The target is a Hedgehog/Intein (Hint) domain-containing protein from Roseobacteraceae.

Target sequence: MDTQHKLVTRDHGLQPILRVSRTRLLRSDLQTHPEFAPVVIPPDAFGPSIPGHHVRLSPNSLVLYRSPRAELYYGTNEVLVPGTVLADPMPLRRPGDSTFVYTQILMQRHELLCVEGMWVGSLFVADFNAVCADEDPKIAAALGAGPAVAARPVLTQAEARALVDQDLGKAQPDLLRDAPKHTP

Starting nanobody, numbered sequentially along the chain: QLQLVETGGGLVKPGGSLRLSCVVSGFNVGYRVMAWVRQAPGKELEWVSTIEPGGLGTYYEDSVRGRFTISTDNAKNTLYLQMSSLKPEDTAVYYCARNELWDDDGKNPKFPWGQGTQVTVSS

Here is the predicted structure of the unmutated complex.
């Protein structure tokens, strides 16, 4: 079976991988641009064993976030949020041989791909995913005609942080049903 | 070390039913996104169904929606595909797979799956 060049996407089933792009960042790059340091998603951030382990993502990775509250604000209960909203950046240290390699997958559409039970966006030309490509003209040229329409509404960091904080913090009674008074 | 073994295929008449099983070892099926894919003779692989951990979501290709049901039994570490109202167009080898990016040693992502089980729908 010849399936090593395809992935099952959330929206369109089995889809071919058009390109795998890797961006290497040195520790010195992270000292100059600490905003590129990976974020570490803790276990269970999206429910039991989702993810099952700590997962490193680029800070510009877009992660599917489901929230009934998002329906009120954005007209849909599924949105994409930056990884920086879901976890703190990894503290910068000087491990002996640390470099960071971010792997990006280009598909015909912006697709949602499974990482440890989370849905993470494939390479998206018009958004934060292109930040690593700005420092390498060869990668920027390769991304030129890539997908421009996001799989879901993409929230800014401020929008996503506000939404996530409301979902985790103090619930407004008129926007959330109390689980003990209603069904879970 | 990962093993996925599909069983339950066979010959069935149109309108009939089959339940496919995928027994998994090496990981917990209930905590992973799992999928069924199929390949009919002379055709490319086709996605059939996906299930999210804990049953948070189930998704089906349009031609099977309403006829097929994906589920897991965590105690047996087994993924199922209950197929009903089978049609000759459903004739294929069915594979279960873990739908997930794995550790990439600098190469393309991998998508582990089993050896498949044959389903034949004919009069």
């Amino acid at each position: 079976m010849d399936t090593q060049h395809k992935l099952v996407t959330r929206d369109h089933g089995l889809q071919p991988i058009l390109r795998v792009s890797r961006t290497r960042l040195l520790r010195s790059d992270l000292q100059t641009h600490p905003e590129f340091a990976p974020v570490v998603i803790p276990p269970d951030a999206f429910g039991p064993s989702i993810p099952g382990h700590h997962v490193r993502l680029s800070p510009n990775s877009l992660v599917l976030y489901r929230s009934p509250r998002a329906e009120l604000y954005y007209g849909t209960n599924e949105v994409l949020v930056p990884g920086t909203v879901l976890a703190d950046p990894m503290p910068l240290r000087r491990p002996g041989d640390s470099t960071f390699v971010y792997t990006q997958i280009l598909m015909q559409r912006h697709e949602l791909l499974c990482v440890e039970g989370m849905w993470v966006g494939s390479l998206f030309v018009a958004d934060f995913n292109a930040v690593c490509a700005d420092e390498d003209p060869k990668i920027a040229a390769a991304l030129g005609a890539g997908p421009a329409v996001a799989a879901r509404p993409v929230l800014t960091q401020a929008e996503a942080r506000a939404l996530v904080d409301q979902d985790l913090g103090k619930a407004q009674p008129d926007l959330l049903r109390d689980a003990p008074k209603h069904t879970p | 070390q990962l093993q996925l073994v599909e069983t339950g295929g066979g010959l069935v008449k149109p309108g009939g039913s089959l339940r496919l099983s995928c027994v998994v070892s090496g990981f917990n099926v209930g905590y992973r996104v799992m999928a069924w894919v199929r390949q009919a003779p002379g055709k490319e692989l086709e996605w059939v169904s996906t299930i999210e951990p804990g049953g948070l979501g189930t998704y089906y290709e349009d031609s099977v929606r309403g006829r097929f049901t994906i589920s897991t039994d965590n105690a047996k570490n087994t993924l199922y595909l209950q197929m009903s109202s089978l049609k000759p167009e459903d004739t294929a080898v069915y594979y279960c797979a873990r739908n997930e990016l794995w550790d990439d040693d600098g190469k393309n992502p991998k998508f582990p799956w089993g050896q498949g089980t044959q389903v034949t729908v004919s009069s």

All structures and binding effects described here are computational predictions, and none comes from an experiment.

What happens if the nanobody takes Arg32His in CDR1 together with Asn99His in CDR3? Arg32 forms a salt bridge with the target's Glu116, while Asn99 rests against the target's Val8 and hydrogen-bonds to its backbone.

Result: Predicted binding is greatly reduced, with no reliable bound structure, so the starting design remains the incumbent, the best so far. Histidine is shorter than arginine and mostly neutral, and its ring may fit poorly in asparagine's place, but either mutation could be responsible.

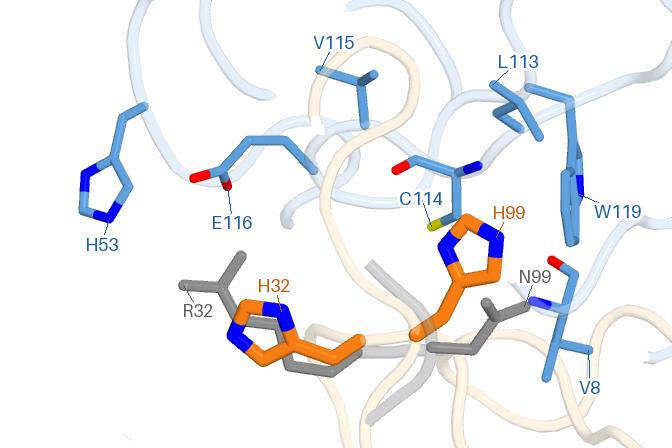
Arg32His and Asn99His are overlaid on the earlier pose near target Val8, Cys114 and Glu116, with old side chains gray, new ones orange and target residues blue. Each close-up shows one of several predicted models, with close polar atoms joined by dashes; the text follows the consensus of the predictions, so the two can differ.

How does Val33Phe fare? This CDR1 valine sits against Cys114 and Trp119 of the target.

Result: The variant ranks far worse and cannot be placed on the target with confidence. A space that suits valine is probably too tight for a phenyl ring.

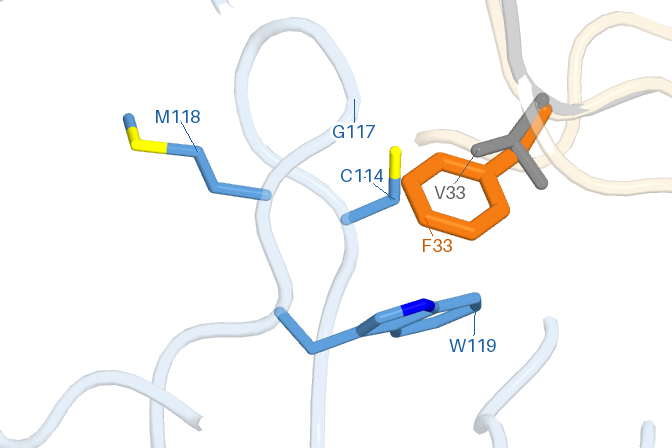
Val33Phe is overlaid on the earlier pose beside target Cys114, Gly117, Met118 and Trp119.

What about Trp102Tyr, which exchanges one aromatic residue for another in CDR3? The tryptophan makes no consistent contact with the target.

Result: Predicted binding is improved, and this variant becomes the incumbent. Tyr102 has no lasting contact either, but binder Glu100 gains a hydrogen bond to the backbone of target Gly117, and binder Pro109 meets target Val20 and Ile105. Meanwhile, binder Glu52 stops packing against target Trp119, and binder Asn99 loses its hydrogen bond to target Val8. The benefit may be indirect, with the smaller ring letting the loop settle differently.

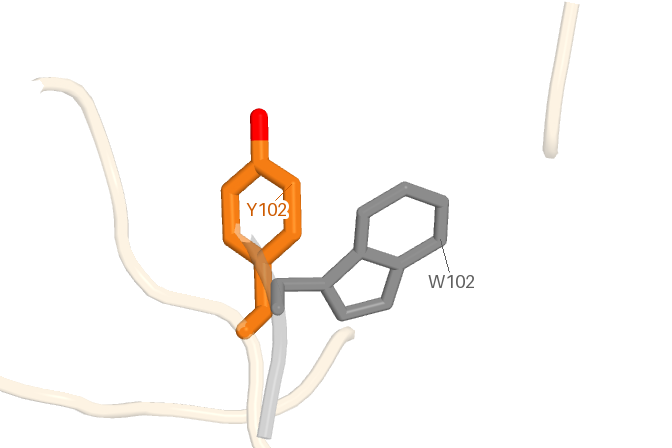
Trp102Tyr is shown with no target residue near enough to draw.

What does Glu100Met do? This CDR3 glutamate hydrogen-bonds to the target backbone at Glu116 and Gly117, and it also lies against Glu116, bringing two negative charges close.

Result: The mutation is expected to reduce affinity sharply, and no dependable pose emerges. Methionine removes the charge repulsion but cannot make the same hydrogen bonds, which seem to matter more.

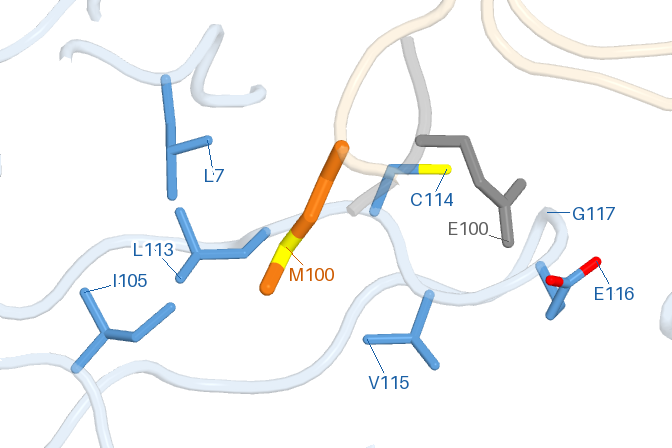
Glu100Met appears with target residues including Val115, Glu116 and Gly117.

Where does Tyr31Leu rank? The tyrosine, in CDR1, leans on Pro48 and Ser49 in a target loop.

Result: It ranks about level with the incumbent, which stays. Leu31 retains only the Ser49 contact, while the binder's framework Val37 picks up target Leu14. The aromatic ring apparently adds little here.

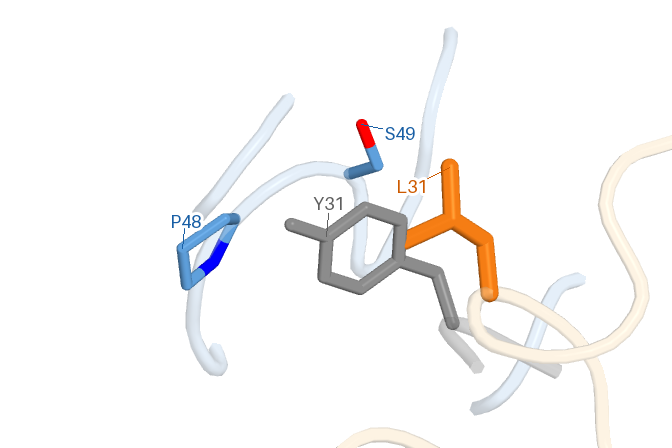
Tyr31Leu is shown beside target Pro48 and Ser49.

What follows when two prolines change at once, through Pro53Lys in CDR2 and Pro109Met in CDR3? Pro53 touches the target's Ile50, and Pro109 its Val20 and Ile105.

Result: Predicted binding is reduced, and the pair is dropped. Lys53 still touches Ile50 and adds a hydrogen bond to the backbone of target Glu116. Met109 contacts target Ile17 and Ile105, and binder Glu100 loses its bond to target Gly117. Either proline may help hold its loop in shape, though their effects cannot be separated.

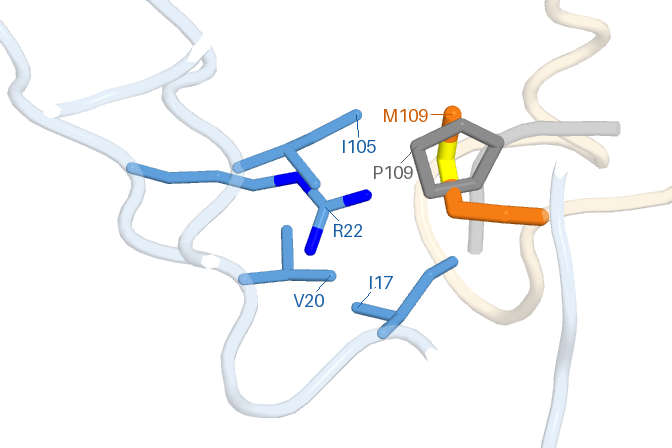
Pro109Met is shown among target Ile17, Val20, Arg22 and Ile105.

How does an aromatic side chain do at position 100, with Glu100Phe? The binder's glutamate is still close to the charge of target Glu116 and bonded to the backbone there and at Gly117.

Result: This variant ranks far worse, and its placement on the target is uncertain. Phenylalanine and methionine differ in shape but fail alike, which suggests that the loss of glutamate's polar contacts is the shared problem.

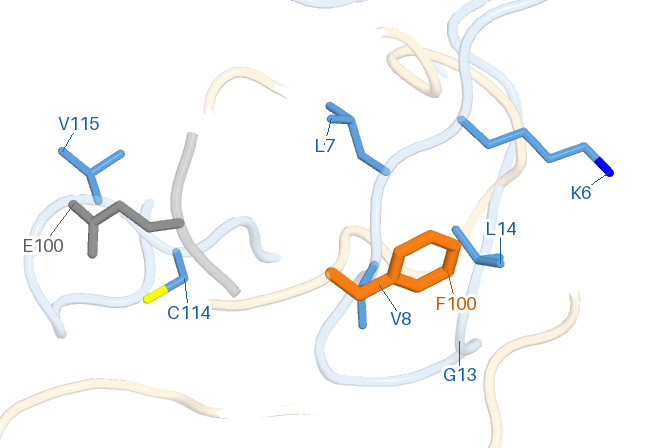
Glu100Phe is overlaid on the earlier pose, with target Leu7, Val8, Cys114 and Val115 among the residues drawn.

What comes of moving a side-chain branch, as in Leu101Ile? This CDR3 leucine nestles against the target's Leu7, Ile105 and Val115, and its backbone hydrogen-bonds to that of target Cys114.

Result: The mutation is expected to enhance affinity and joins Trp102Tyr in the incumbent. Ile101 keeps the backbone bond and the Leu7 contact, and touches target Leu113 in place of Ile105 and Val115. Isoleucine favors an extended backbone, which may suit pairing with a target strand in this version of the loop, although the contacts alone show no clear advantage.

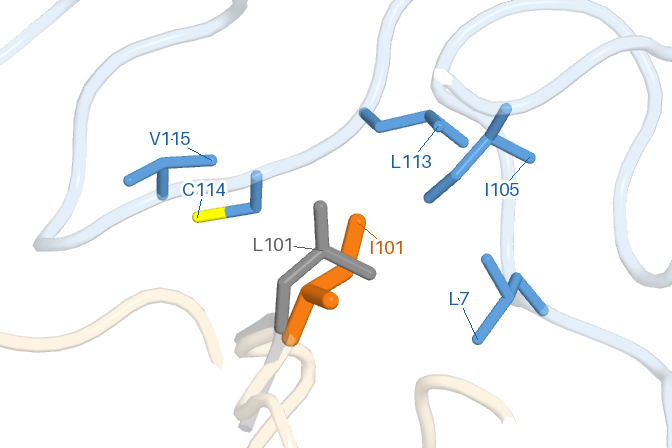
Leu101Ile is shown with target Leu7, Ile105, Leu113, Cys114 and Val115.

What is the effect of Thr50Val with Glu52Ile, both in CDR2? Thr50 only grazes the target's Val8. Glu52 forms salt bridges with the target's Arg10 and Arg66 and a hydrogen bond with its Trp119.

Result: Predicted binding is severely reduced, leaving no trustworthy model of the complex. Depriving two arginines of their negative partner is the likelier cause, but this variant cannot rule out a part for Thr50Val.

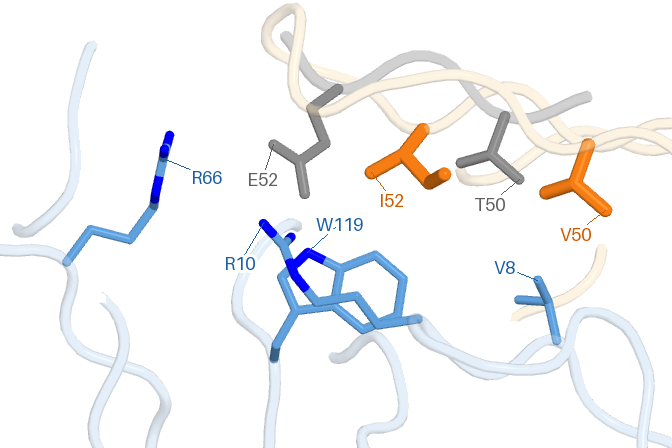
Thr50Val and Glu52Ile appear with target Val8, Arg10, Arg66 and Trp119.

What if two CDR3 asparagines become hydrophobic, through Asn99Val and Asn108Leu? In the incumbent, Asn99 lies against target Val8, and Asn108 hydrogen-bonds to target His5.

Result: The variant ranks better, and both mutations are carried forward. Val99 touches target Trp119 as well as Val8, while Leu108 rests on His5 without the hydrogen bond. Valine plausibly suits these nonpolar neighbors better than an amide that no longer bonds to the target, but the credit belongs to the pair.

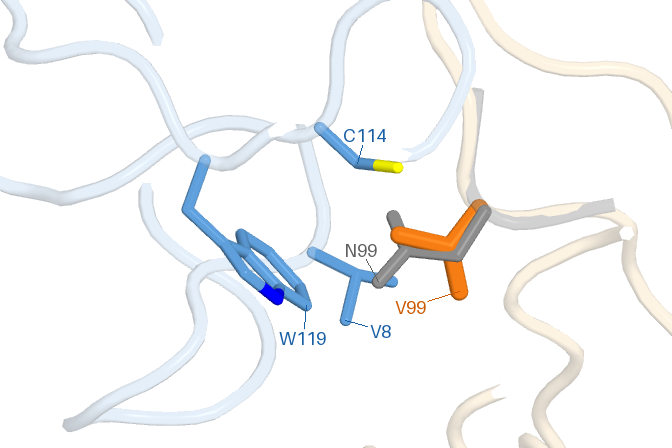
Asn99Val is shown near target Val8, Cys114 and Trp119.

With those mutations in place, how does the reversal Ile101Leu compare? Ile101 now contacts the target's Leu7, Leu113 and Val115, and keeps its backbone bond to Cys114.

Result: Predicted binding is essentially unchanged, so Ile101 stays. Leucine trades target Leu113 for Ile105, and binder Leu108 and Pro109 gain contacts with target Ile17 and Leu7, respectively. Binder Glu100 loses both packing and repulsion with target Glu116, and binder Asp103 loses a salt bridge to target Arg22. Isoleucine's earlier advantage seems to depend on the surrounding loop.

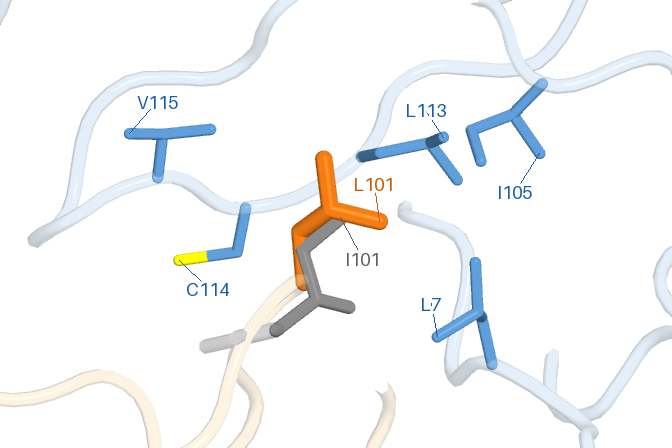
Ile101Leu appears among target Leu7, Ile105, Leu113, Cys114 and Val115.

How do Thr50Ser and Val99Pro perform together? Thr50 brushes the target's Val8, and Val99 fits against both Val8 and Trp119.

Result: The ranking hardly moves, and the incumbent holds. Ser50 remains at the margin of Val8, and Pro99 keeps Val8 but gives up Trp119. Packing also lapses between binder Glu52 and target Trp119, and between binder Ile101 and target Val115. A compact nonpolar residue at position 99 may be enough.

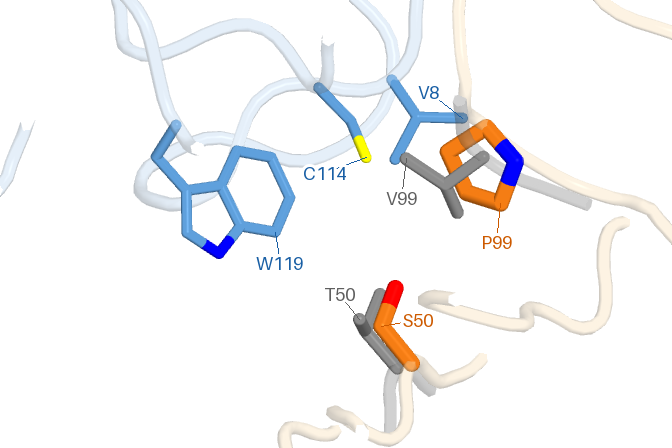
Thr50Ser and Val99Pro are shown with target Val8, Cys114 and Trp119.

What should we expect from Tyr31Ser in CDR1 plus Gly106Asp in CDR3? Tyr31 now touches only Ser49 on the target, and Gly106 just reaches the target's Arg22.

Result: Predicted affinity is about the same, and neither mutation is kept. Ser31 has no stable contact, and binder Pro109 gains one with target Leu7. Asp106 merely skims Arg22 without forming a salt bridge, which may be why the added charge brings no evident benefit.

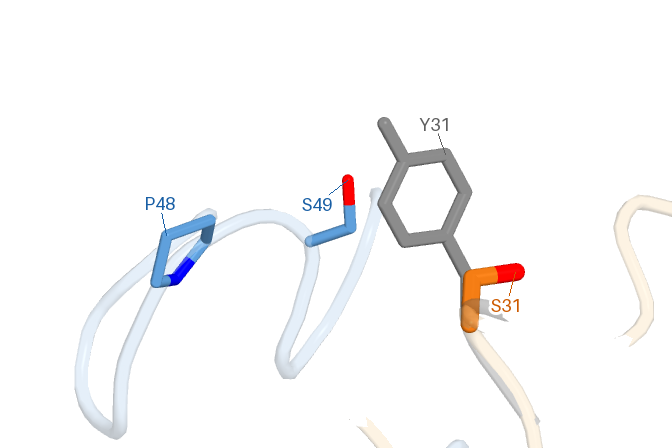
Tyr31Ser appears next to target Pro48 and Ser49.

What happens with Lys107Ser? This CDR3 lysine hydrogen-bonds through its backbone to the target's Arg22.

Result: The variant ranks alongside the incumbent and does not replace it. Ser107 makes the same bond, so the position probably contributes through its main chain, which both residues can supply.

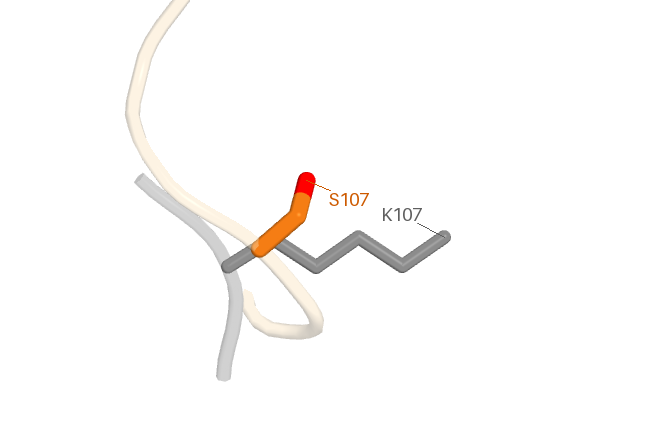
Lys107Ser is shown with no target residue within drawing distance.

How does Glu52Gln, which keeps the shape and removes the charge, affect the design? Glu52 pairs with the target's Arg10 and Arg66, and both hydrogen-bonds to and lies against its Trp119.

Result: Predicted binding is reduced. Gln52 is left with a hydrogen bond to Arg10. Elsewhere, binder Pro53 loses contact with target Ile50, and binder Tyr59 and Glu100 lose their hydrogen bonds to target Arg10 and the Glu116 backbone, respectively. The charge appears to secure nearby contacts as well as its own.

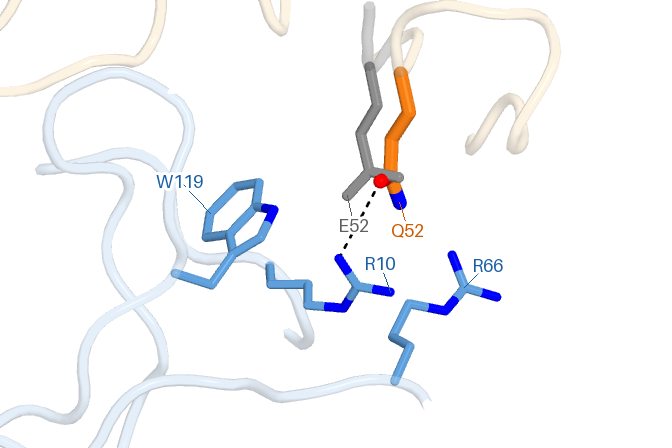
Glu52Gln is shown with target Arg10, Arg66 and Trp119.

And Glu52Leu? Here a nonpolar side chain replaces the glutamate that engages the target's two arginines and Trp119.

Result: This variant ranks far worse than the incumbent. Leu52 still touches Trp119 but makes no salt bridge or hydrogen bond, and binder Val99 loses its own Trp119 contact. Leucine probably costs more than glutamine because it offers the arginines no polar partner at all.

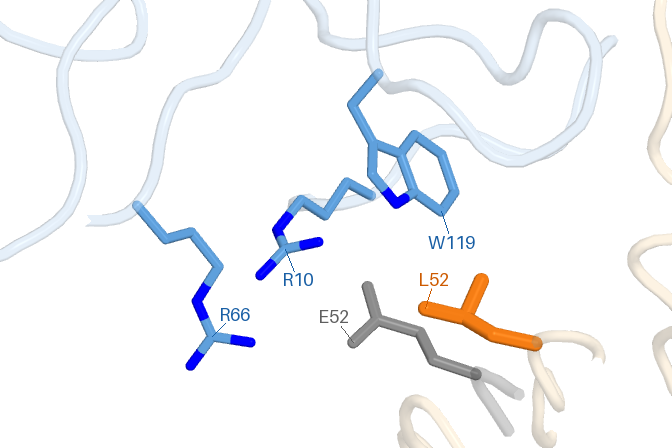
Glu52Leu appears beside target Arg10, Arg66 and Trp119.

What does a large ring do there, with Glu52Trp? The glutamate's partners are again target Arg10, Arg66 and Trp119, all side chains that can stack with aromatic groups.

Result: The mutation is expected to reduce affinity greatly, and no convincing bound arrangement is found, so the incumbent stands. Tryptophan lacks the negative charge, like the other replacements at this position, and its bulk may also crowd the site.

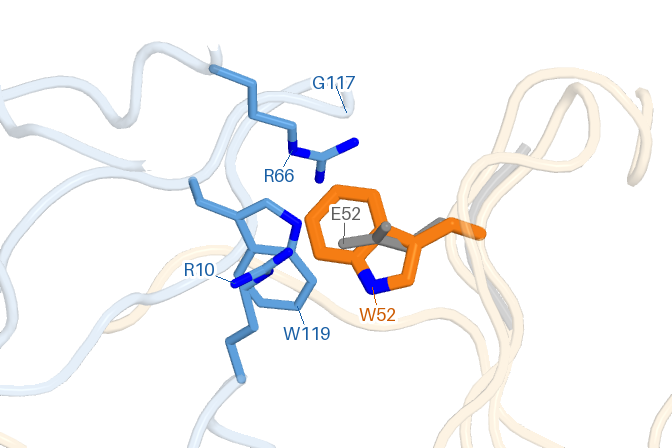
Glu52Trp is overlaid on the earlier pose near target Arg10, Arg66, Gly117 and Trp119.

The best design of the series carries Asn99Val, Leu101Ile, Trp102Tyr and Asn108Leu, all in CDR3. It ranks far better than the start, and its interface is predicted with confidence.

Final sequence: QLQLVETGGGLVKPGGSLRLSCVVSGFNVGYRVMAWVRQAPGKELEWVSTIEPGGLGTYYEDSVRGRFTISTDNAKNTLYLQMSSLKPEDTAVYYCARVEIYDDDGKLPKFPWGQGTQVTVSS

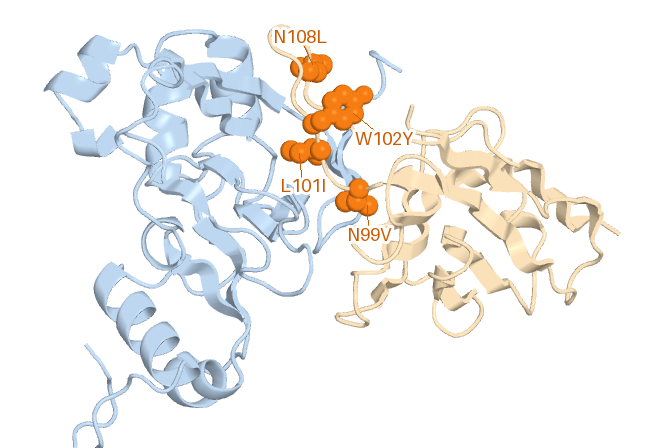
The whole final complex shows the target in pale blue and the binder in pale orange, with side chains that differ from the start as orange spheres.

So what does this target want from a binder? The predictions most clearly favor glutamate at binder position 52, facing target Arg10 and Arg66, where even glutamine falls short. They also favor glutamate at 100, bonded to the target backbone despite the nearby charge of Glu116.

Along the target's strands, the predictions favor modestly sized nonpolar side chains: valine at 33 against target Cys114 and Trp119, valine or perhaps proline at 99 against target Val8, and isoleucine or leucine at 101, its backbone paired with Cys114. Tyrosine is preferred to tryptophan at 102. Binder Arg32, Pro53, Leu108 and Pro109 are reasonable to keep, though they are tested only in paired mutations. Binder Val37, Leu45, Trp47 and Phe111 gather around target Leu14 in the model, and binder Glu44 and Asp103 pair with target Lys6 and Arg22, but none of these is varied.

Binder positions 31, 50, 106 and 107 tolerate the substitutions tried. What the predictions argue against is a bulky ring at 33, a hydrophobic replacement at 100, and any loss of the negative charge at 52.